The target was a YokE-like PH domain-containing protein from Bacillaceae.

Target sequence: MNRKITLQQDENVLSSLTGLFESFDGMQNVYFGDLFLTNKRIFVVSNKLINVKVSLWFEGEKVGNVGHSKLIVGEHRITVRWTYKGNLHHFMKTFQQLNVNA

Starting nanobody (VHH) binder, numbered sequentially along the chain: QWQLVESGGGLVQAGGSLRLSCTASGFDISNLLIGWYRQTAGNEREWVALIFPDGHTAYADSVKGRFTISRDNAKNTVYLQMNSLKPEDTAVYYCTAMDLDSDDYRLQYWGQGTPVTVSS

Co-folded model of the target and the binder:
């Protein structure tokens, strides 16, 4: 089943990365693909057919980061291990600015 | 049927070298992303290196300039040449594989690991 990424009406992509990411859902999962930051969420696309693997909405969650490569949304963690495309510093800075202003 | 088998680990003095091998059986590595991870007791697995099907490589900062990943598709094998080894490189080394053309981009094929000990 193909899934398309549909942004909400007031949702904009602010930054993205392509690379090696890890998520924790009770065990360590490792992905190579795209990580997107919007004004409302973080999501991972790990397939050229645009399959969303993880979608972490900010609303109602405690949001923050650990160091320069770990993002926390509620009980979920995403760690960026290596970046093939994109600017990790900019991505993390943009993420931090969103959460300070929320 | 699908197996990755690591070999070449052992005990080595600081400053020494080892070459690790990761040999696949039951499938062809030619179109796969292959990576090395390492793990010490009480810690998460740590990424070490990647090699892409087109030969592009990437390394963790802690190993750049000392480690080289390479592949020999005819032998269905990926190598990790580890030079200038330090005690901090002591770990169990795992190789892993992902098919970039599948619908599941999770790195789900892992070997059993090969232990490396670097003594001071």
């Amino acid at each position: 089943m193909n899934r398309k990424i549909t942004l909400q009406q007031d949702e904009n992509v602010l930054s993205s990365l392509t690379g090696l990411f890890e998520s924790f859902d009770g065990m360590q999962n490792v992905y190579f693909g795209d990580l997107f930051l919007t004004n409302k969420r973080i999501f991972v696309v790990s397939n050229k057919l645009i399959n969303v693997k993880v979608s972490l909405w900010f609303e109602g969650e405690k949001v923050g980061n650990v160091g320069h490569s770990k993002l926390i949304v509620g009980e979920h963690r995403i760690t960026v291990r290596w970046t093939y495309k994109g600017n990790l510093h900019h991505f993390m800075k943009t993420f931090q600015q969103l959460n300070v202003n929320a | 049927q699908w197996q990755l088998v690591e070999s070449g680990g052992g005990l080595v003095q600081a400053g020494g070298s080892l070459r690790l091998s990761c040999t696949a059986s039951g499938f062809d590595i030619s179109n796969l992303l292959i990576g090395w991870y390492r793990q010490t007791a009480g810690n998460e697995r740590e990424w070490v290196a990647l090699i892409f099907p087109d030969g592009h490589t990437a390394y963790a900062d802690s190993v750049k300039g000392r480690f080289t990943i390479s592949r020999d598709n005819a032998k269905n094998t990926v190598y990790l040449q580890m030079n200038s080894l330090k005690p901090e490189d002591t770990a169990v080394y795992y190789c892993t594989a992902m098919d970039l053309d599948s619908d599941d981009y999770r790195l789900q094929y892992w070997g059993q690991g090969t232990p490396v000990t670097v003594s001071s």

All structures and binding outcomes described here were computational predictions, not measurements.

The first candidate introduced Leu33→Tyr/Met98→Phe/Asp103→Trp/Leu107→Met into the starting binder, the initial template. Leu33 and Met98 had rested on target Phe32, Asp103 had grazed target Asn47, Asn51 and Lys53, and Leu107 had packed against target Val30, sharing a backbone hydrogen bond. This binder was predicted to underperform the template by a wide margin. It could not be placed reliably, leaving the cause unresolved.

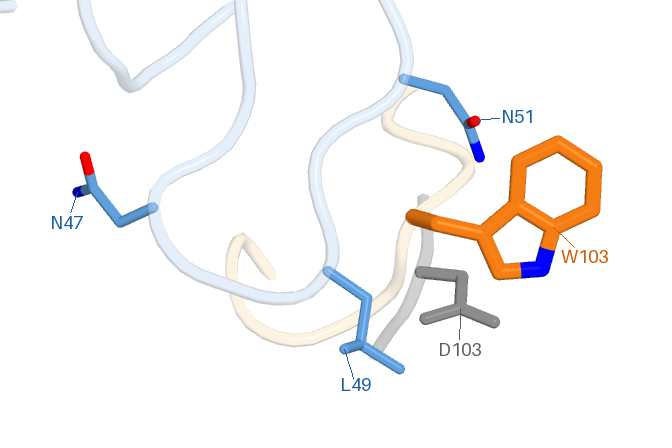
Asp103→Trp with target Asn47, Leu49 and Asn51 (old side chain gray, new side chain orange, target residues blue). Here and below, any dashes link polar atoms that lie close in one sampled model; the text goes by what most predictions agree on, which may be fewer bonds.

Leu50→Tyr/Phe52→Leu/Ser102→Asp/Asp104→Glu altered CDR2 and CDR3. Leu50 and Phe52 had contacted target Trp82, with Phe52 also reaching target Phe32; the other two had made little or no contact. With these mutations in place, the binder was expected to bind less well than the template. No dependable binding geometry emerged.

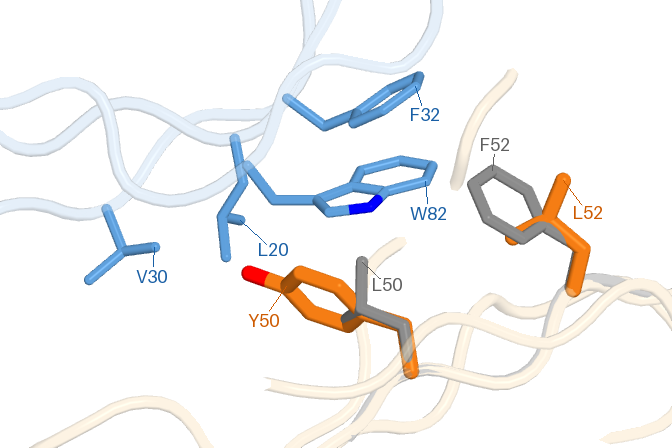
Leu50→Tyr/Phe52→Leu, superimposed on the template's pose, with target Leu20, Val30, Phe32 and Trp82.

Ala58→Gly/Asp103→Ala/Arg106→Phe/Leu107→Thr came next. Ala58 had touched target Trp82, while Arg106 and Leu107 had lain along target Asn29, Val30 and Tyr31, hydrogen-bonding to the first two. For predicted binding, the combination was detrimental. The complex was too uncertain to show which contacts survived.

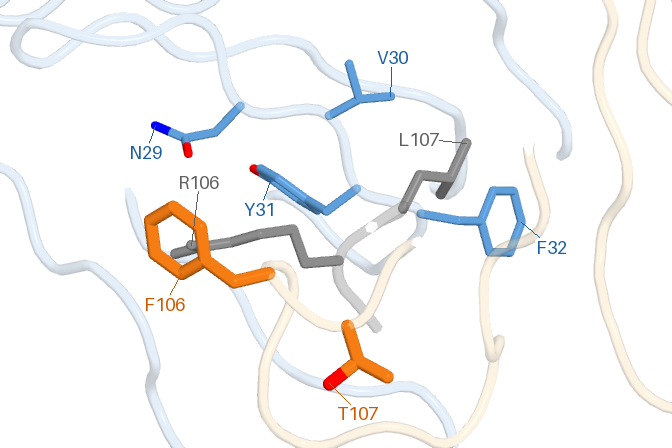
Arg106→Phe/Leu107→Thr with target Asn29, Val30, Tyr31 and Phe32.

Leu50→Val/His56→Met/Leu100→Met/Asp104→Trp replaced two packing residues, Leu50 on target Trp82 and Leu100 on target Phe32, and two peripheral ones. The predicted effect was a weaker interaction. Without a trustworthy pose, no individual mutation could be blamed.

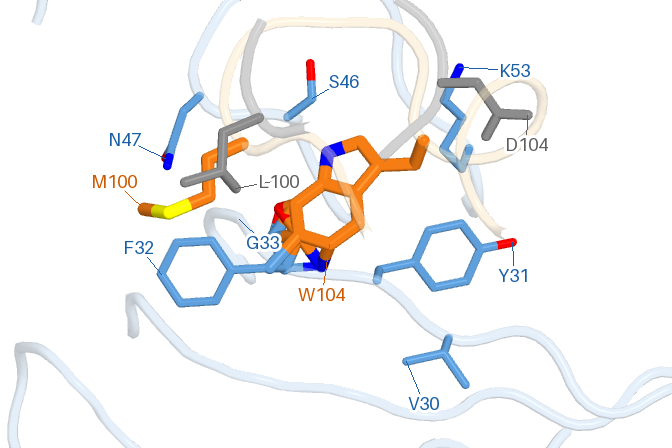
Leu100→Met/Asp104→Trp with target Val30, Tyr31, Phe32, Ser46 and neighbors.

Leu50→Met changed only the CDR2 leucine beside target Trp82. The binder carrying it fell below the template in predicted binding, and its placement was uncertain. Together with the tyrosine and valine candidates, this suggested that the position needed leucine's shape as well as its hydrophobicity.

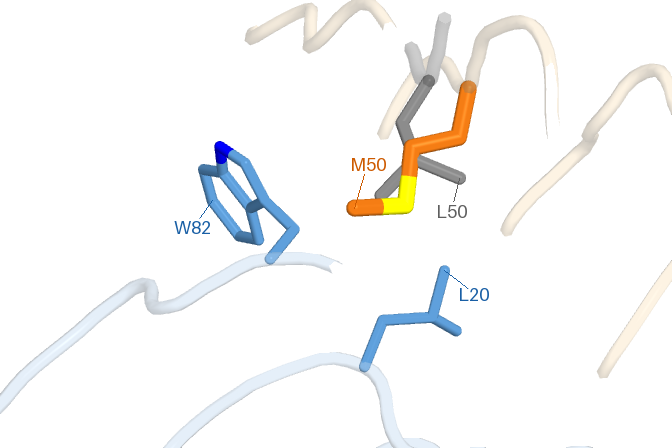
Leu50→Met with target Leu20 and Trp82.

Phe52→Leu, now alone, replaced the CDR2 ring that met target Phe32 and Trp82. With it in place, the binder was predicted to outbind the template, and it became the new template. Leu52 kept both partners and added target Tyr84, which binder His56 also reached. Binder Asp103 gained target Leu49, Tyr105 left target Ser46, and Glu44 no longer sat near the like-charged target Glu22. A smaller aliphatic side chain may have settled more easily among the target's rings.

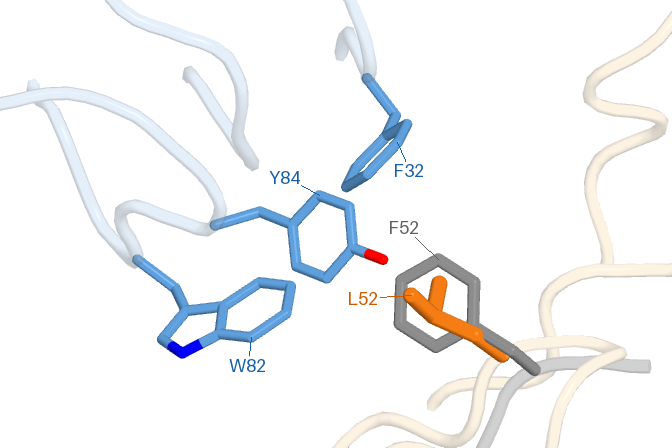
Phe52→Leu with target Phe32, Trp82 and Tyr84.

Leu52→His/Met98→Val/Asp104→Asn/Tyr105→Ser changed that leucine and part of CDR3, where Met98 had contacted target Tyr31 and Phe32, and Tyr105 target Tyr31 and Lys53. These mutations were unfavorable for modelled binding. His52 lost target Phe32, Val98 made no lasting contact, and Ser105 exchanged packing for a backbone hydrogen bond to target Phe32. The lost nonpolar contact probably outweighed that bond.

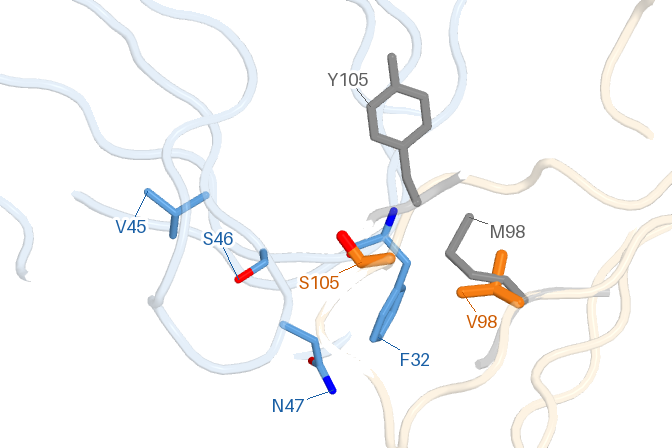
Met98→Val/Tyr105→Ser, with the template superimposed on the new pose, beside target Phe32, Val45, Ser46 and Asn47.

Tyr105→Phe removed the hydroxyl from the ring lying against target Tyr31 and Lys53. It left the predicted interaction about as strong, and was not retained. Phe105 only skimmed target Ser46, Asn47 and Lys53, and binder Asp103 lost a backbone hydrogen bond to that lysine, suggesting that these contacts contributed little in this template.

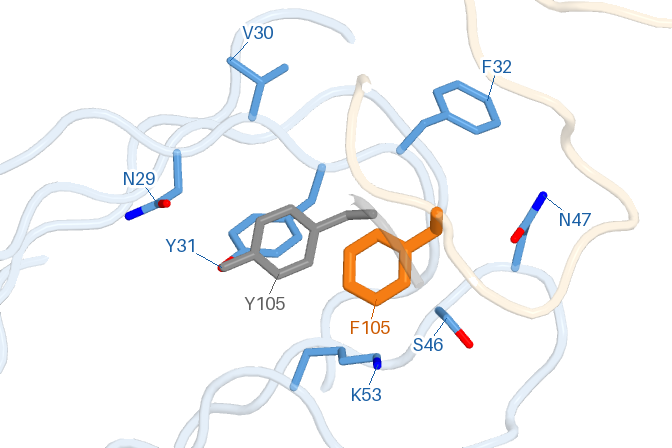
Tyr105→Phe with target Tyr31, Ser46, Asn47, Lys53 and neighbors.

Ala58→Ser added a hydroxyl to the CDR2 methyl group touching target Trp82. The resulting binder was computed to underperform the template. Yet Ser58 kept the packing and hydrogen-bonded to the tryptophan, and binder Tyr105 regained target Ser46. The contacts did not explain the loss, although stripping water from a hydroxyl can cost more than one bond repays.

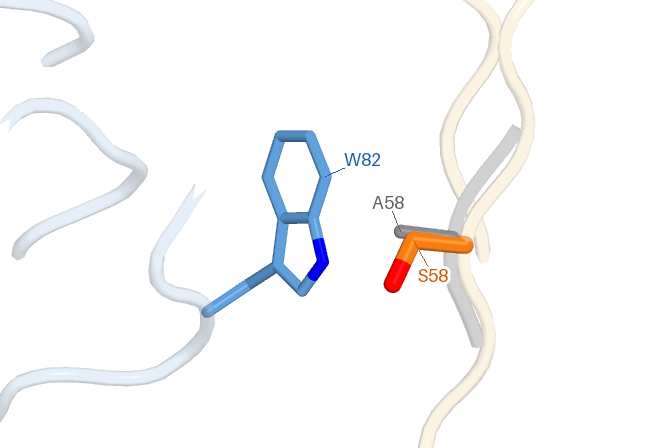
Ala58→Ser with target Trp82.

In Ser30→Arg/His56→Val/Arg106→Gly/Gln108→Phe, His56 had leaned on target Tyr84 and Gln108 had brushed target Val30; Ser30 and Arg106 had no stable partners in this template. With these changes, the binder was expected to outbind the template, and replaced it. Val56 contacted target Trp82 and Tyr84, while Phe108 covered target Val30, Tyr31 and Phe32. The added hydrophobic packing plausibly outweighed binder Glu44's return toward target Glu22, though no mutation was tested separately.

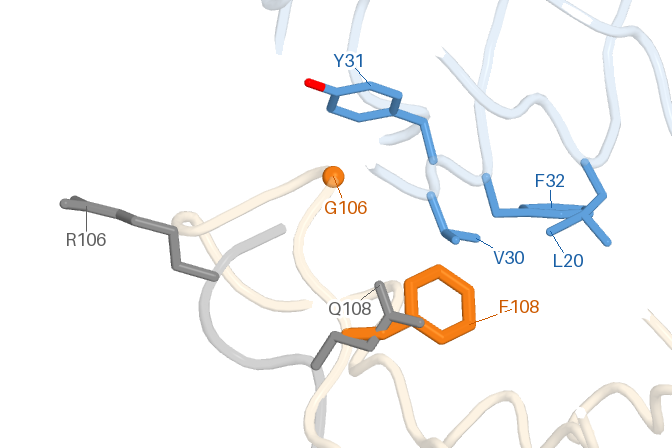
Arg106→Gly/Gln108→Phe with target Leu20, Val30, Tyr31 and Phe32.

Leu100→Ile moved the branch point of a CDR3 side chain resting on target Phe32. For predicted binding, this was detrimental. Ile100 kept that contact and gained a backbone hydrogen bond to target Asn47, so the contacts offered no clear explanation. Branching nearer the backbone may have suited the loop less well.

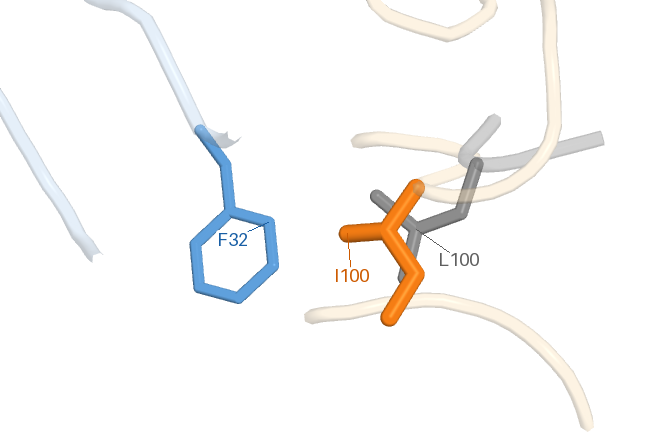
Leu100→Ile with target Phe32.

Leu50→Ile/Met98→Phe/Tyr105→Glu/Gly106→Arg followed. Leu50 had contacted target Leu20 and Trp82, Met98 target Phe32, and Tyr105 target Ser46, Leu49, Asn51 and Lys53. The set greatly weakened the modelled interaction. Ile50 kept its partners and Phe98 added target Leu20 and Val30, but Glu105 retained only target Ser46, and binder Leu52 lost target Phe32. Crowding by the new ring and reduced loop packing were both possible causes.

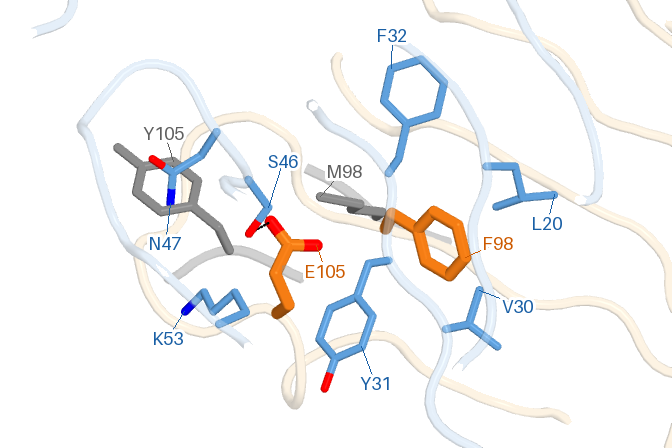
Met98→Phe/Tyr105→Glu with target Leu20, Val30, Phe32, Ser46 and neighbors.

Val56→Thr/Ala58→Gly/Leu100→Ile/Phe108→Asp replaced nonpolar residues that had covered target Trp82 and Tyr84 from CDR2, and target Val30 through Phe32 from CDR3. This binder was predicted to fall far short of the template. Thr56 and Ile100 held their contacts, but Gly58 scarcely reached the target and Asp108 disengaged. Binder Tyr37 lost its hydrogen bond to target Glu22, and Asp101 its salt bridge to target Lys48. A carboxylate was probably a poor match for the nonpolar patch.

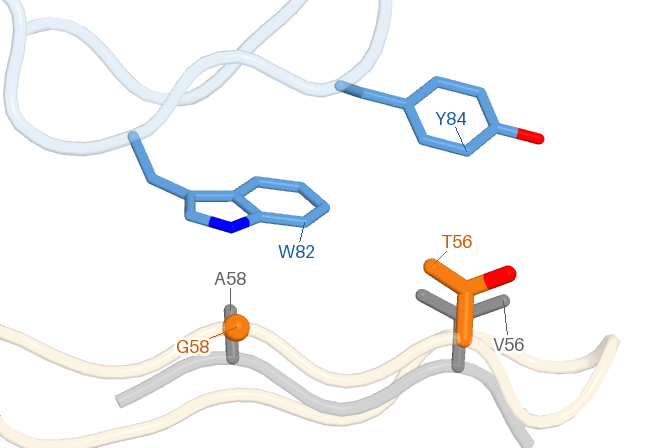
Val56→Thr/Ala58→Gly with target Trp82 and Tyr84.

Ile34→Met/Leu52→Phe/Met98→Ala/Leu100→Ile changed a noncontacting CDR1 residue and three residues around target Phe32. With these in place, the binder was expected to bind much more weakly. Phe52 lacked leucine's contact with target Tyr84, Ala98 had no steady partner, and binder Leu50 and Val56 came away from target Trp82. The restored ring may have displaced CDR2, although Ile100 had also been unfavorable alone.

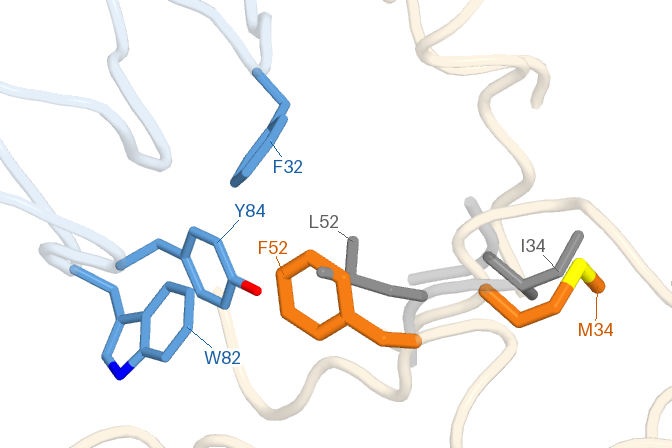
Ile34→Met/Leu52→Phe with target Phe32, Trp82 and Tyr84.

Val56→Tyr/Ala58→Ile/Leu100→Gln/Phe108→Met again altered the residues covering target Trp82, Tyr84 and Val30 through Phe32. For computed binding, the combination was strongly detrimental. No reliable arrangement was obtained, so crowding near target Trp82 remained a conjecture.

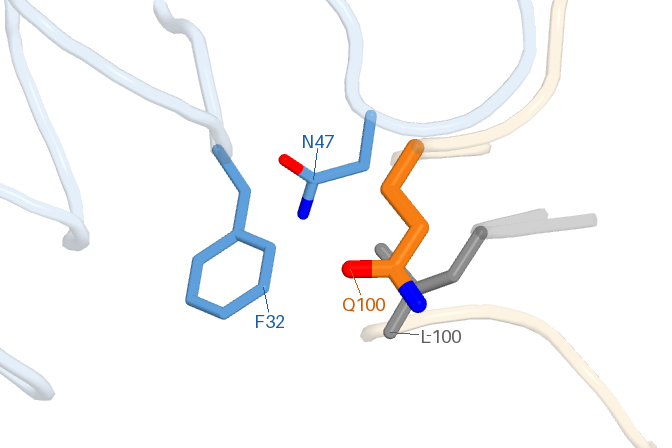
Leu100→Gln with target Phe32 and Asn47.

In Leu52→Met/Pro53→Ser/Met98→Ala/Leu107→Gln, Leu52 had touched target Phe32, Trp82 and Tyr84, and Met98 target Phe32; the others had no persistent contacts. The set strengthened the predicted interaction and was carried forward as the template. Met52 kept target Phe32 and Trp82, while the other new residues had no stable partners. Unmutated binder Asp54 gained a hydrogen bond to target Tyr84, perhaps because replacing the adjacent proline let CDR2 adjust, but individual contributions were not isolated.

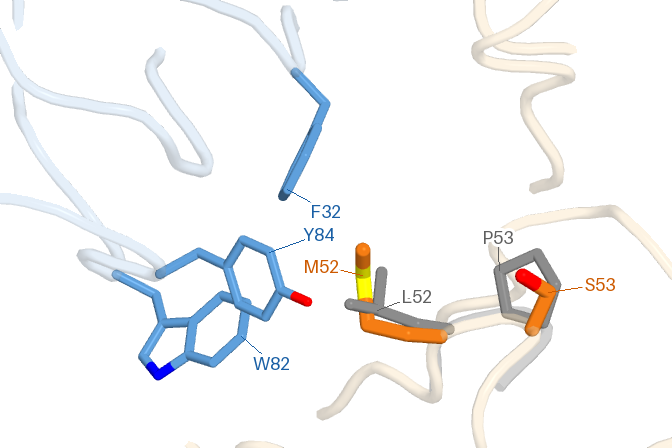
Leu52→Met/Pro53→Ser with target Phe32, Trp82 and Tyr84.

Thr57→Ile/Asp103→Phe/Tyr105→His/Phe108→Met mainly altered CDR3. Thr57 had grazed target Trp82, Asp103 and Tyr105 had met the target loop around Leu49, and Phe108 had spanned target Val30 through Phe32. This binder roughly matched the template in predicted binding and was not adopted. Phe103 reached target Asn2, Asn47 and Ile50, whereas His105 kept only a backbone hydrogen bond to target Ser46, and Met108 touched only target Val30. Gains and losses may have cancelled.

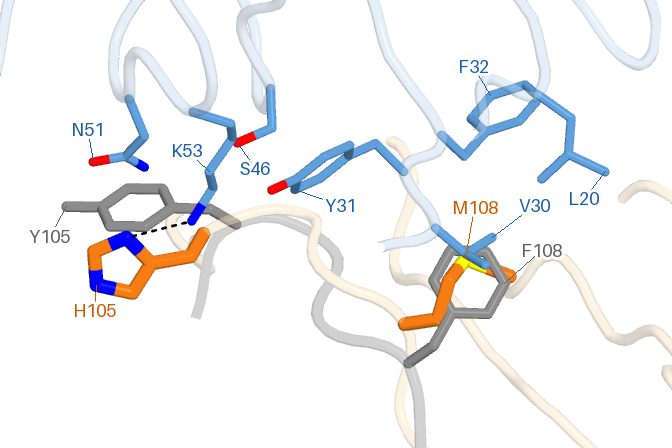
Tyr105→His/Phe108→Met with target Val30, Tyr31, Phe32, Ser46 and neighbors.

Met52→Leu/Leu100→Ile/Asp101→Asn/Phe108→Leu replaced three partners of target Phe32 and the aspartate against target Lys48. With these mutations, the binder was predicted to underperform the template severely. Leu52 regained target Tyr84, but Ile100 and Leu108 both lost target Phe32, and Asn101 hardly met the lysine. Uncovering that ring probably contributed, as may the loss of a complementary charge.

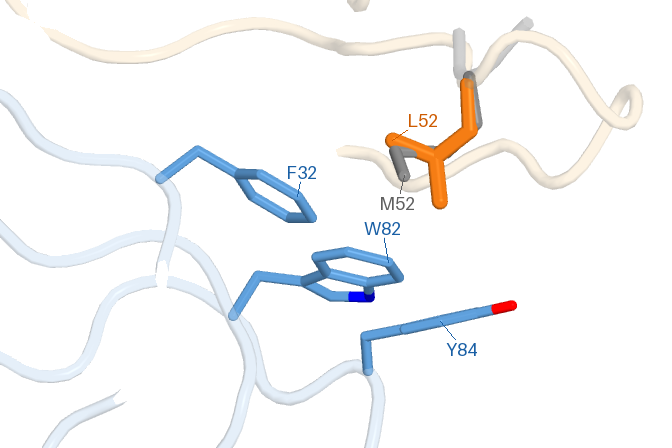
Met52→Leu with target Phe32, Trp82 and Tyr84.

Ala58→Tyr put an aromatic ring where a methyl group had met target Trp82. For predicted binding, it was highly detrimental. The binder could not be positioned with confidence, but a snug nonpolar site would explain why candidates with glycine, serine, isoleucine or tyrosine here all trailed their templates.

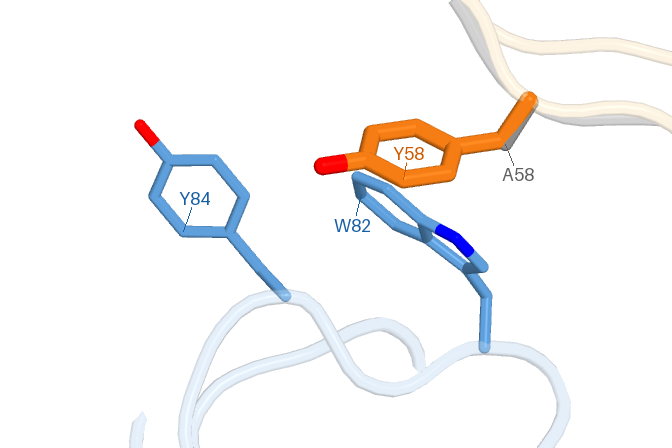
Ala58→Tyr, superimposed on the template's pose, with target Trp82 and Tyr84.

The best design overall carried Ser30→Arg/Phe52→Met/Pro53→Ser/His56→Val/Met98→Ala/Arg106→Gly/Leu107→Gln/Gln108→Phe. It was predicted to bind far better than the starting binder, with moderate confidence in the modelled interface.

Final sequence: QWQLVESGGGLVQAGGSLRLSCTASGFDIRNLLIGWYRQTAGNEREWVALIMSDGVTAYADSVKGRFTISRDNAKNTVYLQMNSLKPEDTAVYYCTAADLDSDDYGQFYWGQGTPVTVSS

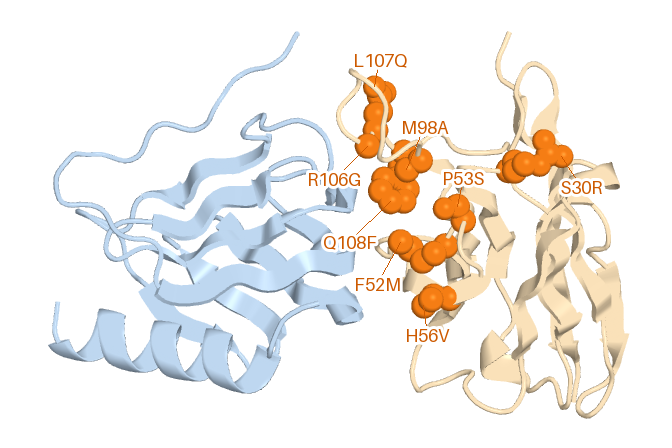
The final complex, with the target pale blue, the binder pale orange and side chains differing from the start as orange spheres.

Overall, the predictions favored closely fitted hydrophobic coverage of the target strands bearing Leu20, Val30, Tyr31, Phe32, Trp82 and Tyr84. In the binder's CDR2, this meant leucine at 50, leucine or methionine at 52, valine at 56 and alanine at 58, all around target Trp82. Binder Leu33 and Leu100 met target Phe32, and Phe108 spanned target Val30 through Phe32. Support for Met52, Val56 and Phe108 came only from combined mutations. Framework Trp47 and Trp110 extended the packing, and around it binder Tyr37 and Asp54 hydrogen-bonded to target Glu22 and Tyr84, respectively, Glu44 paired with target Arg77, and Asp101, Asp103 and Tyr105 lay against the target loop from Ser46 to Asn51.

In the binder, the predictions disfavored methionine at 50, phenylalanine at 52, a polar or bulky residue at 58, isoleucine at 100 and, less certainly, acidic replacements for the rings at 105 and 108. They favored preserving the shape of the nonpolar contacts over simply adding bulk or hydrogen bonds.